Recognition of SufE by a helical minibinder

A surface that mixes exposed hydrocarbon with charged and polar groups sets a binder two tasks: to cover the first, and to repay the others for the water they lose. This site on SufE, an Fe-S metabolism protein from Pseudomonadota, is such a surface, and its partner here is a 74-residue minibinder. None of these binders has been made or assayed; structures and binding effects alike are predictions.

Target sequence: MTEMDNQEEIIETFDLFDDWLQKYQYIIDLGKELPELDKKYKVDKNLLAGCQSQVWLIHEYKDGLLHFYANSDAAIVSGLIALVMTIYSGQTPQYIVETEPDFIELIGLSSHLSQTRSNGLNAMIEKIQSIAQVHLD

Starting binder: SPKRERLKELVKEFKNASDDEAREIAIEIVEIIVEIKEENGEGKEIAKRIMEEIKELKIDEIKDIVKALVKEVR

Each mutant is built on the best design so far, the incumbent, and compared with it. Swaps are always in the binder, and carry forward only when the mutant becomes the incumbent.

The first swap, E53→Y in helix 3, replaces a glutamate that hydrogen-bonds to target Q25, rests on I28 and pairs with K32, close to the like charge of D29. The predicted effect on binding is about neutral, and glutamate stays. Tyrosine lies against target I28, D29 and K32 and hydrogen-bonds to D29, apparently an even trade of polar contacts.

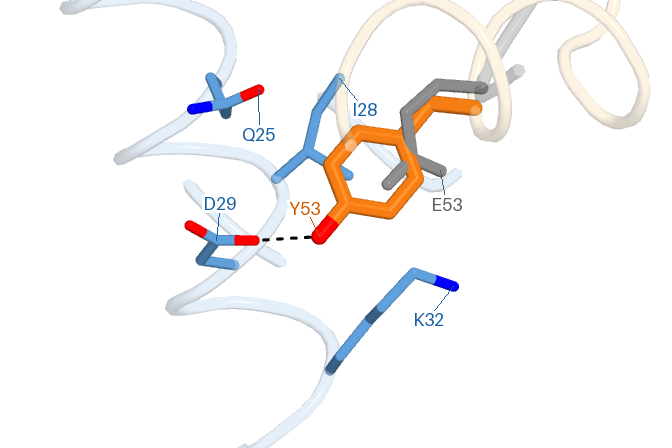
E53→Y beside target Q25, I28, D29 and K32, with the old side chain gray, the new one orange and target residues blue. Here and below, any dashes link polar atoms that lie close in one sampled model; the text goes by what most predictions agree on, which may be fewer bonds.

I50→V shortens a helix 3 side chain seated on target L21, Y24 and Q25. In the prediction, the change seems to hurt. Valine keeps L21 and Q25 but falls short of Y24, suggesting that isoleucine's extra carbon matters for reaching the ring.

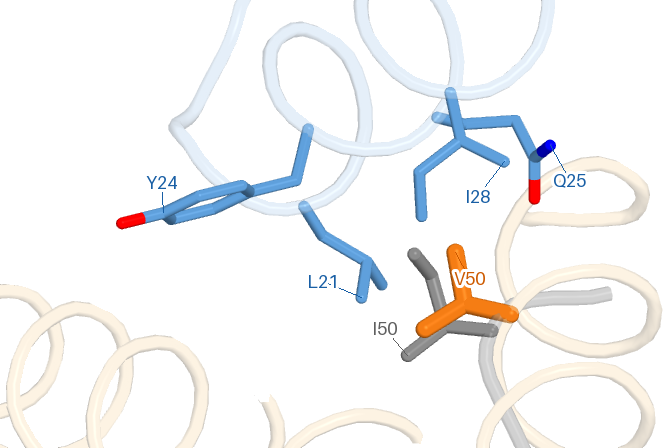
I50→V with target L21, Y24, Q25 and I28.

E42→R, at a helix 3 position with no lasting target contact, comes with K71→M in helix 4, where lysine hydrogen-bonds to the backbone of target S111. What the pair does to modelled binding is strengthen it, and this mutant becomes the incumbent. Arginine finds no steady partner, methionine only grazes target S111 and H112, and binder I50 and E53 lose their hydrogen bonds to target Q25. The contacts do not explain the gain, and neither swap can be credited alone.

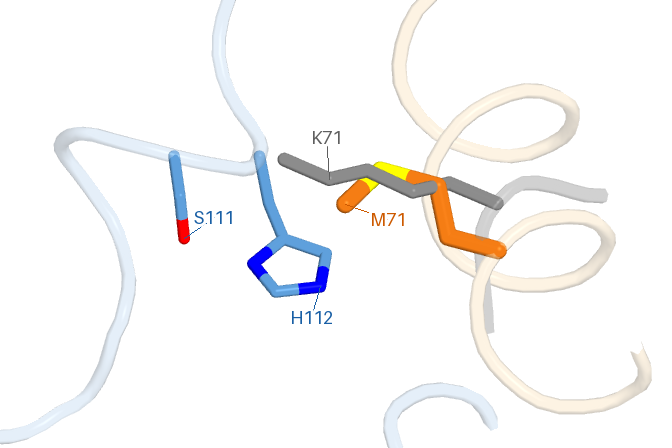
K71→M with target S111 and H112.

E39→K reverses a loop charge near target D19, while E61→Y replaces a helix 4 glutamate that touches target A74 and I76 and hydrogen-bonds to the backbone of A75 and I76. The mutant shows greatly reduced predicted binding. It cannot be placed reliably on the target; loss of the backbone bonds is a plausible cause, though the two swaps are not separated.

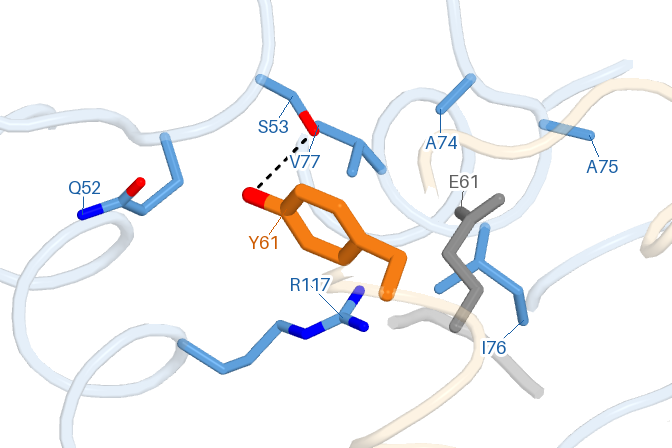
E61→Y near target A74, A75, I76 and V77.

E53→L removes the glutamate that now rests on target I28 and pairs with K32. The mutant is predicted to bind far less strongly than the incumbent. Leucine keeps only I28, and binder I50 loses touch with target Y24. Hydrocarbon alone probably serves poorly beside the target's charged groups.

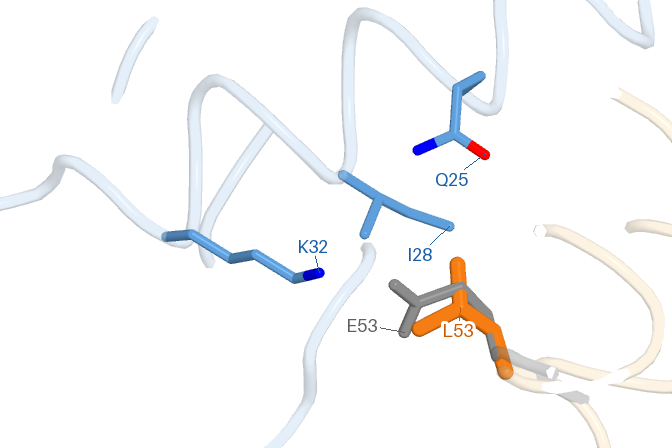
E53→L with target Q25, I28 and K32.

L69→F enlarges a helix 4 residue lying against target W20 and L21. The computed effect is detrimental. Phenylalanine keeps both neighbors and adds target Y24, so the contacts offer no explanation; touching more need not mean fitting better.

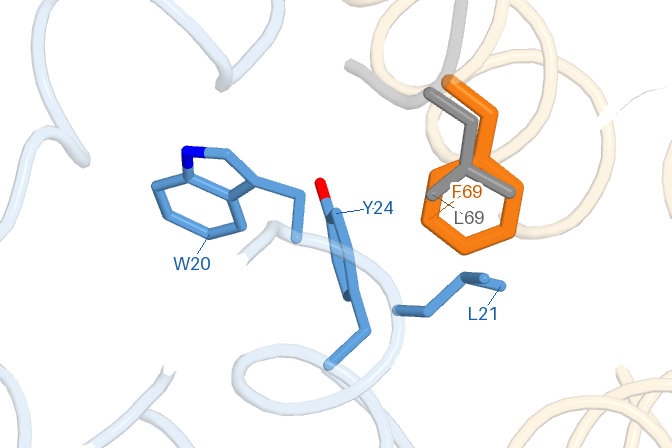
L69→F with target W20, L21 and Y24.

I50→E puts a carboxylate where isoleucine meets target L21, Y24 and Q25. The change seems to hurt predicted binding badly. Glutamate holds only Q25, and binder I46 and R49 also shed contacts. As with valine, lost nonpolar cover is the likely cost, here compounded by a charge beside a hydrophobic patch.

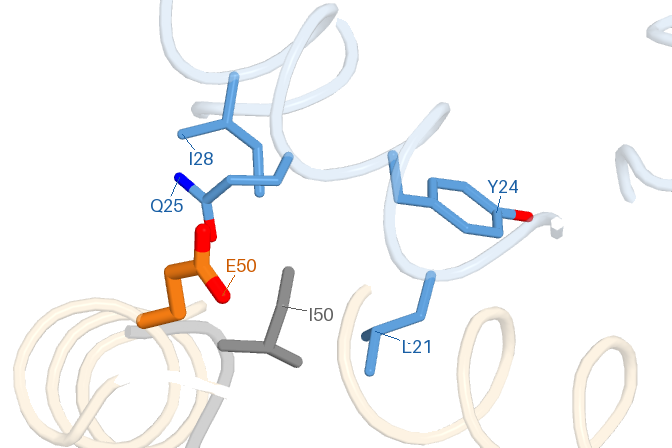
I50→E with target L21, Y24, Q25 and I28.

E61→K alters, on its own, the glutamate bonded to the backbone of target A75 and I76. What it does to predicted binding is weaken it severely, and no dependable arrangement of the complex emerges. Backbone NH groups need an acceptor, which a carboxylate supplies and lysine cannot, so this glutamate probably anchors the binder.

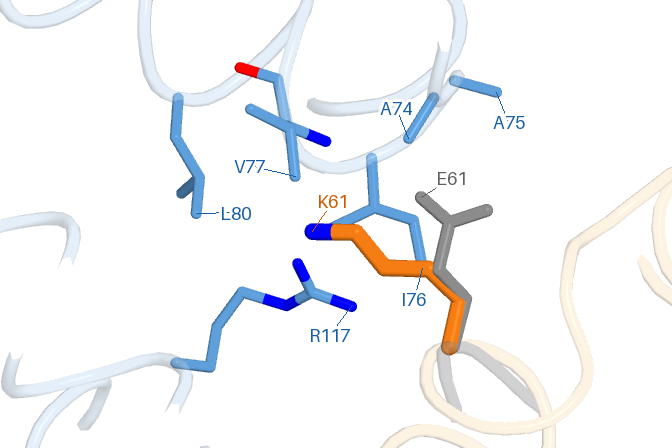
E61→K, laid onto the earlier design's pose, with target A74, A75, I76 and R117.

L69→M and E72→R come together in helix 4. The leucine touches target W20 and L21; the glutamate lies against D19, despite their like charge, and against W20, whose backbone it hydrogen-bonds. The mutant shows sharply reduced computed binding, and its position on the target is uncertain. Losing a backbone acceptor may outweigh any relief of repulsion, but methionine could share the blame.

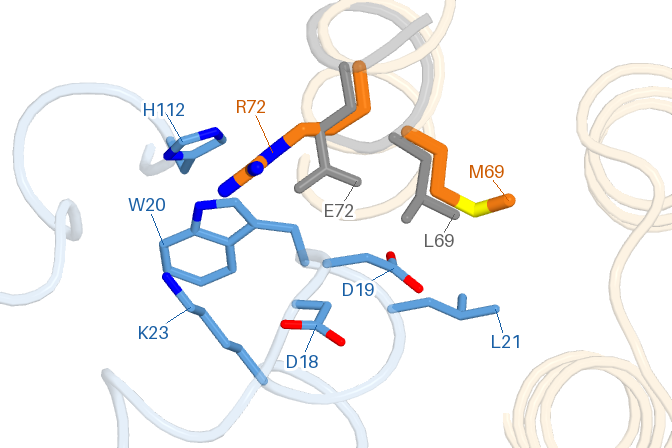
L69→M and E72→R with target D19, W20 and L21.

K37→R changes the helix 2 lysine paired with target D19, and I65→L reshapes a helix 4 residue touching target Y24 and I76. The mutant is expected to bind about as strongly as the incumbent, which stays. Arginine preserves the salt bridge. Leucine loses I76, but binder L57 takes up that contact and binder D64 bonds to target S114, perhaps in compensation.

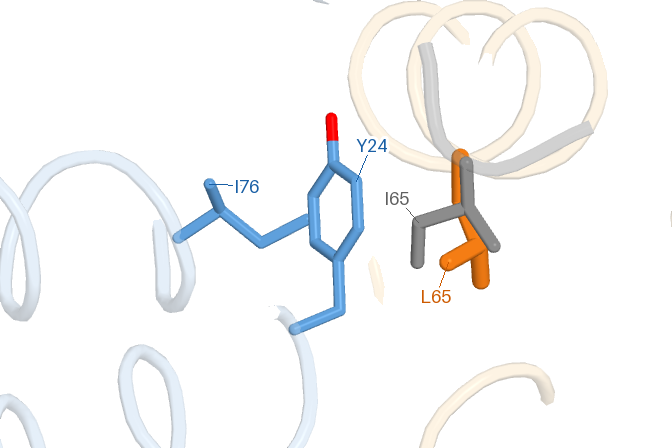
I65→L with target Y24 and I76.

R49→Y replaces a helix 3 arginine that lies along target Q25 and forms a salt bridge with D29. The predicted effect is strongly detrimental. Tyrosine meets target I28 instead, while binder I50 loses target Q25 and binder A68 loses target Y24. The ion pair may help keep the binder in register.

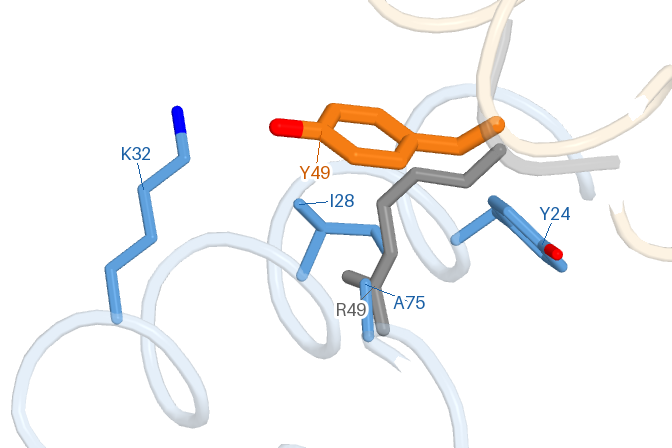
R49→Y, with the old binder laid onto the new pose, near target Y24, I28, K32 and A75.

A68→S adds a hydroxyl to a helix 4 alanine tucked among target W20, Y24 and H112. The change seems to help modelled binding, and the mutant becomes the incumbent. Serine hydrogen-bonds to Y24 and to both side chain and backbone of H112, and binder D64 gains a backbone hydrogen bond with target Y24. The hydroxyl probably satisfies the rings' polar groups while adding little bulk.

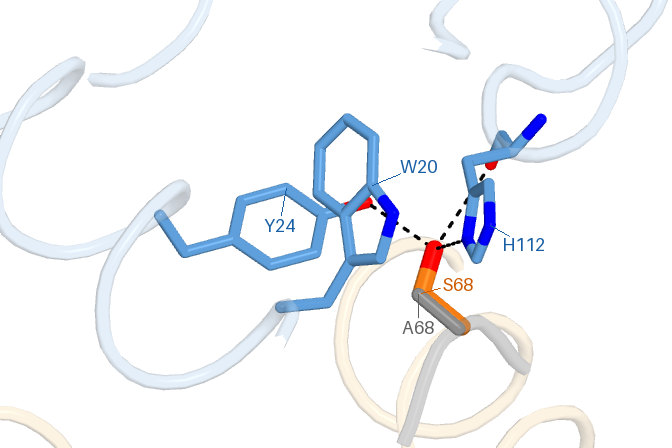
A68→S with target W20, Y24 and H112.

S68→L exchanges that serine, bonded to target Y24 and H112, for a branched hydrocarbon. What this does to computed binding is weaken it drastically, leaving no trustworthy model of the complex. Since alanine is tolerated without a hydroxyl, crowding is the likelier cause.

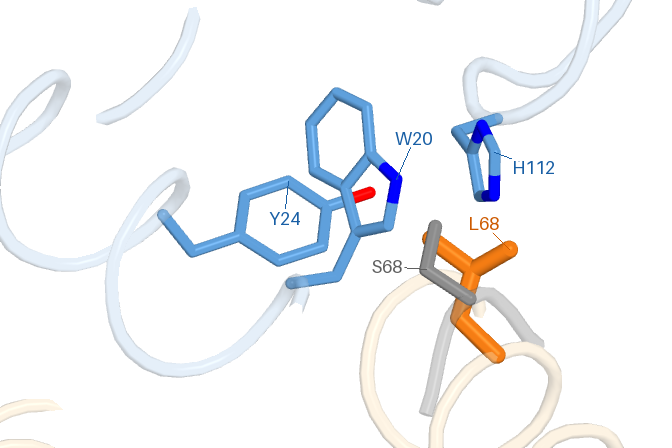
S68→L with target W20, Y24 and H112.

E53→Q turns the carboxylate that touches target I28 and pairs with K32 into an amide. The mutant shows improved predicted binding and becomes the incumbent. Glutamine keeps I28 and hydrogen-bonds to target Q25 and K32. Unlike leucine it engages polar partners, and unlike glutamate it brings no negative charge near target D29, which may account for the gain.

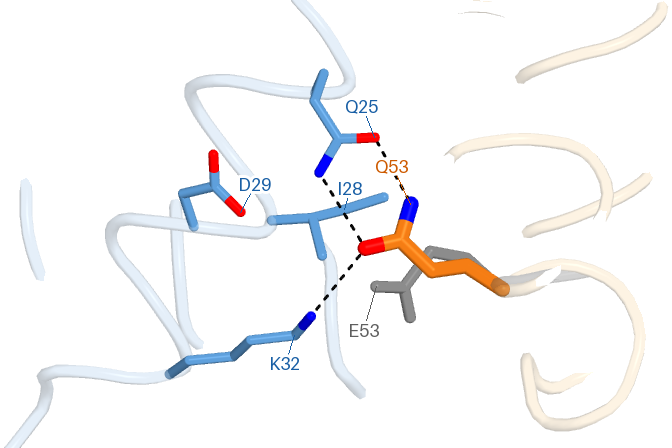
E53→Q with target Q25, I28, D29 and K32.

E61→R substitutes for the glutamate nestled against target A74, A75 and I76 and bonded to the backbone there. The mutant is predicted to bind far less strongly than the incumbent, with no well-defined placement. Arginine's side chain donates hydrogen bonds, so the result, like those with tyrosine and lysine, points to a need for a strong acceptor.

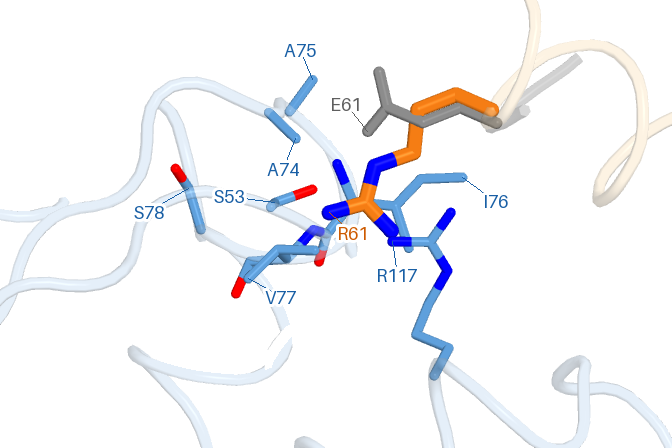
E61→R, laid onto the earlier design's pose, with target A74, A75, I76 and R117.

V34→I lengthens a helix 2 residue that has no persistent target contact. The computed effect is roughly neutral, and valine stays. Isoleucine just brushes target L21, presumably too lightly to matter.

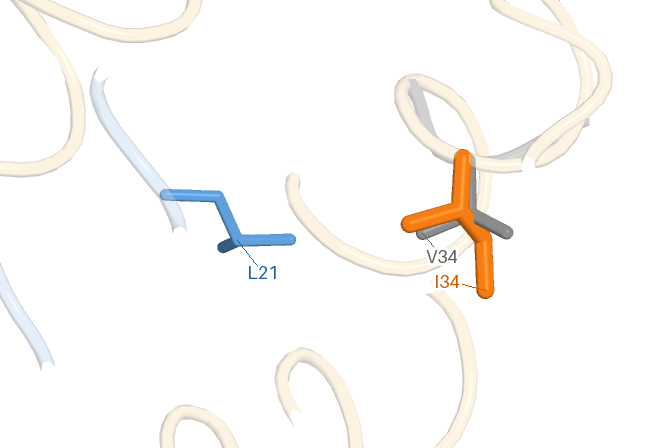
V34→I with target L21.

I50→V returns, now with K67→D in helix 4. The isoleucine sits on target L21, Y24 and Q25, and the lysine skims target S111, H112 and L113. Together the swaps seem to hurt predicted binding. Valine again misses Y24, and aspartate has no steady partner. Binder Q53 loses its bond to target K32, and binder S68 its bonds to target Y24 and the H112 backbone, although binder M71 settles against H112. Valine's earlier showing could explain the decline, so aspartate's share is unknown.

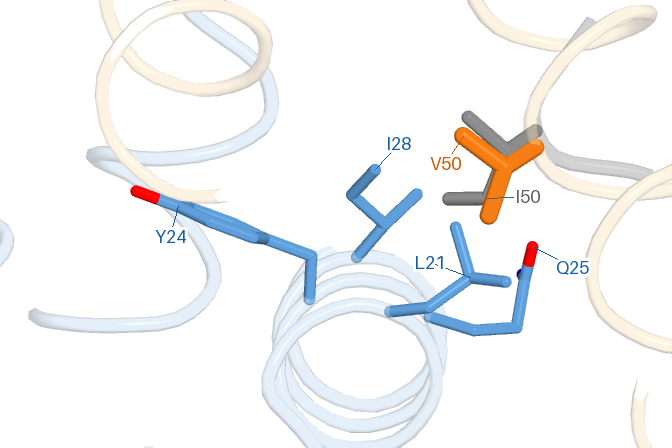
I50→V with target L21, Y24, Q25 and I28.

Q53→Y replaces the glutamine that rests on target I28 and bonds to Q25 and K32. The predicted effect is strongly detrimental. Tyrosine touches I28 and K32 and bonds to target D29, which apparently does not replace the amide's bonds. Its earlier tie was with glutamate, in a different background.

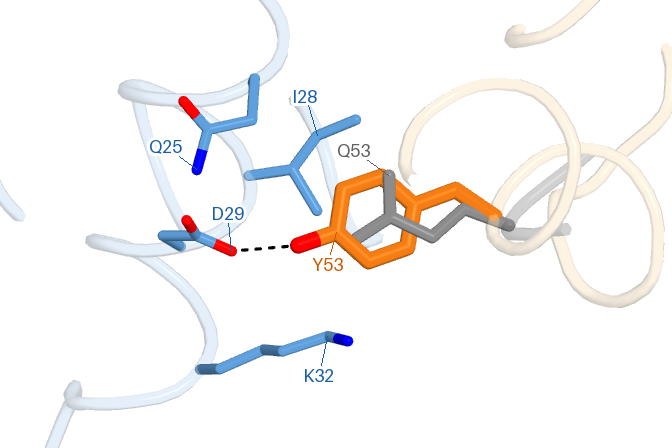
Q53→Y with target Q25, I28, D29 and K32.

The best design overall carries E42→R, E53→Q, A68→S and K71→M. It is predicted to bind far better than the starting binder, through a confidently modelled interface.

Final binder: SPKRERLKELVKEFKNASDDEAREIAIEIVEIIVEIKEENGRGKEIAKRIMEQIKELKIDEIKDIVKSLVMEVR

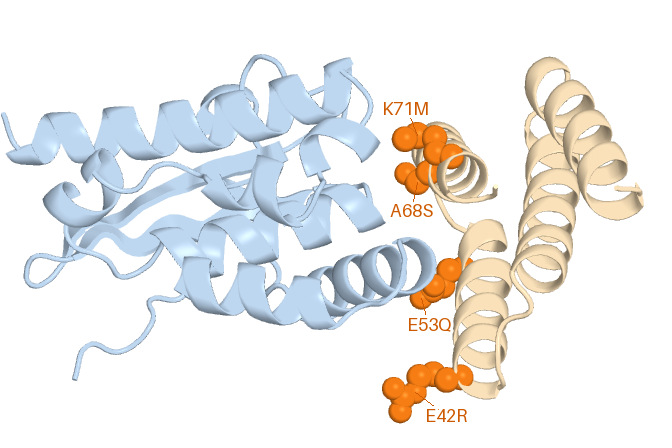
The final complex, with the target pale blue, the binder pale orange and side chains that differ from the start as orange spheres.

Against this site, the predictions favor an aliphatic center surrounded by well-placed polar groups. Binder I50, I65 and L69 cover target W20, L21, Y24 and I76. Position 50 does better with isoleucine than with a shorter or charged residue, and 69 better with leucine than phenylalanine, while 65 accepts leucine, at least alongside K37→R.

Around that center, the favored binder has glutamate at 61 for the backbone of target A75 and I76, a small hydroxyl at 68 for target Y24 and H112, a neutral amide at 53 for target Q25 and K32, and arginine at 49 for target D29. Binder E72, R42 and M71 are worth retaining, though the evidence comes only from paired swaps. The predictions most strongly disfavor a cation at 61, bulk at 68, an acid at 50, plain hydrocarbon at 53, and tyrosine in place of binder R49 or Q53.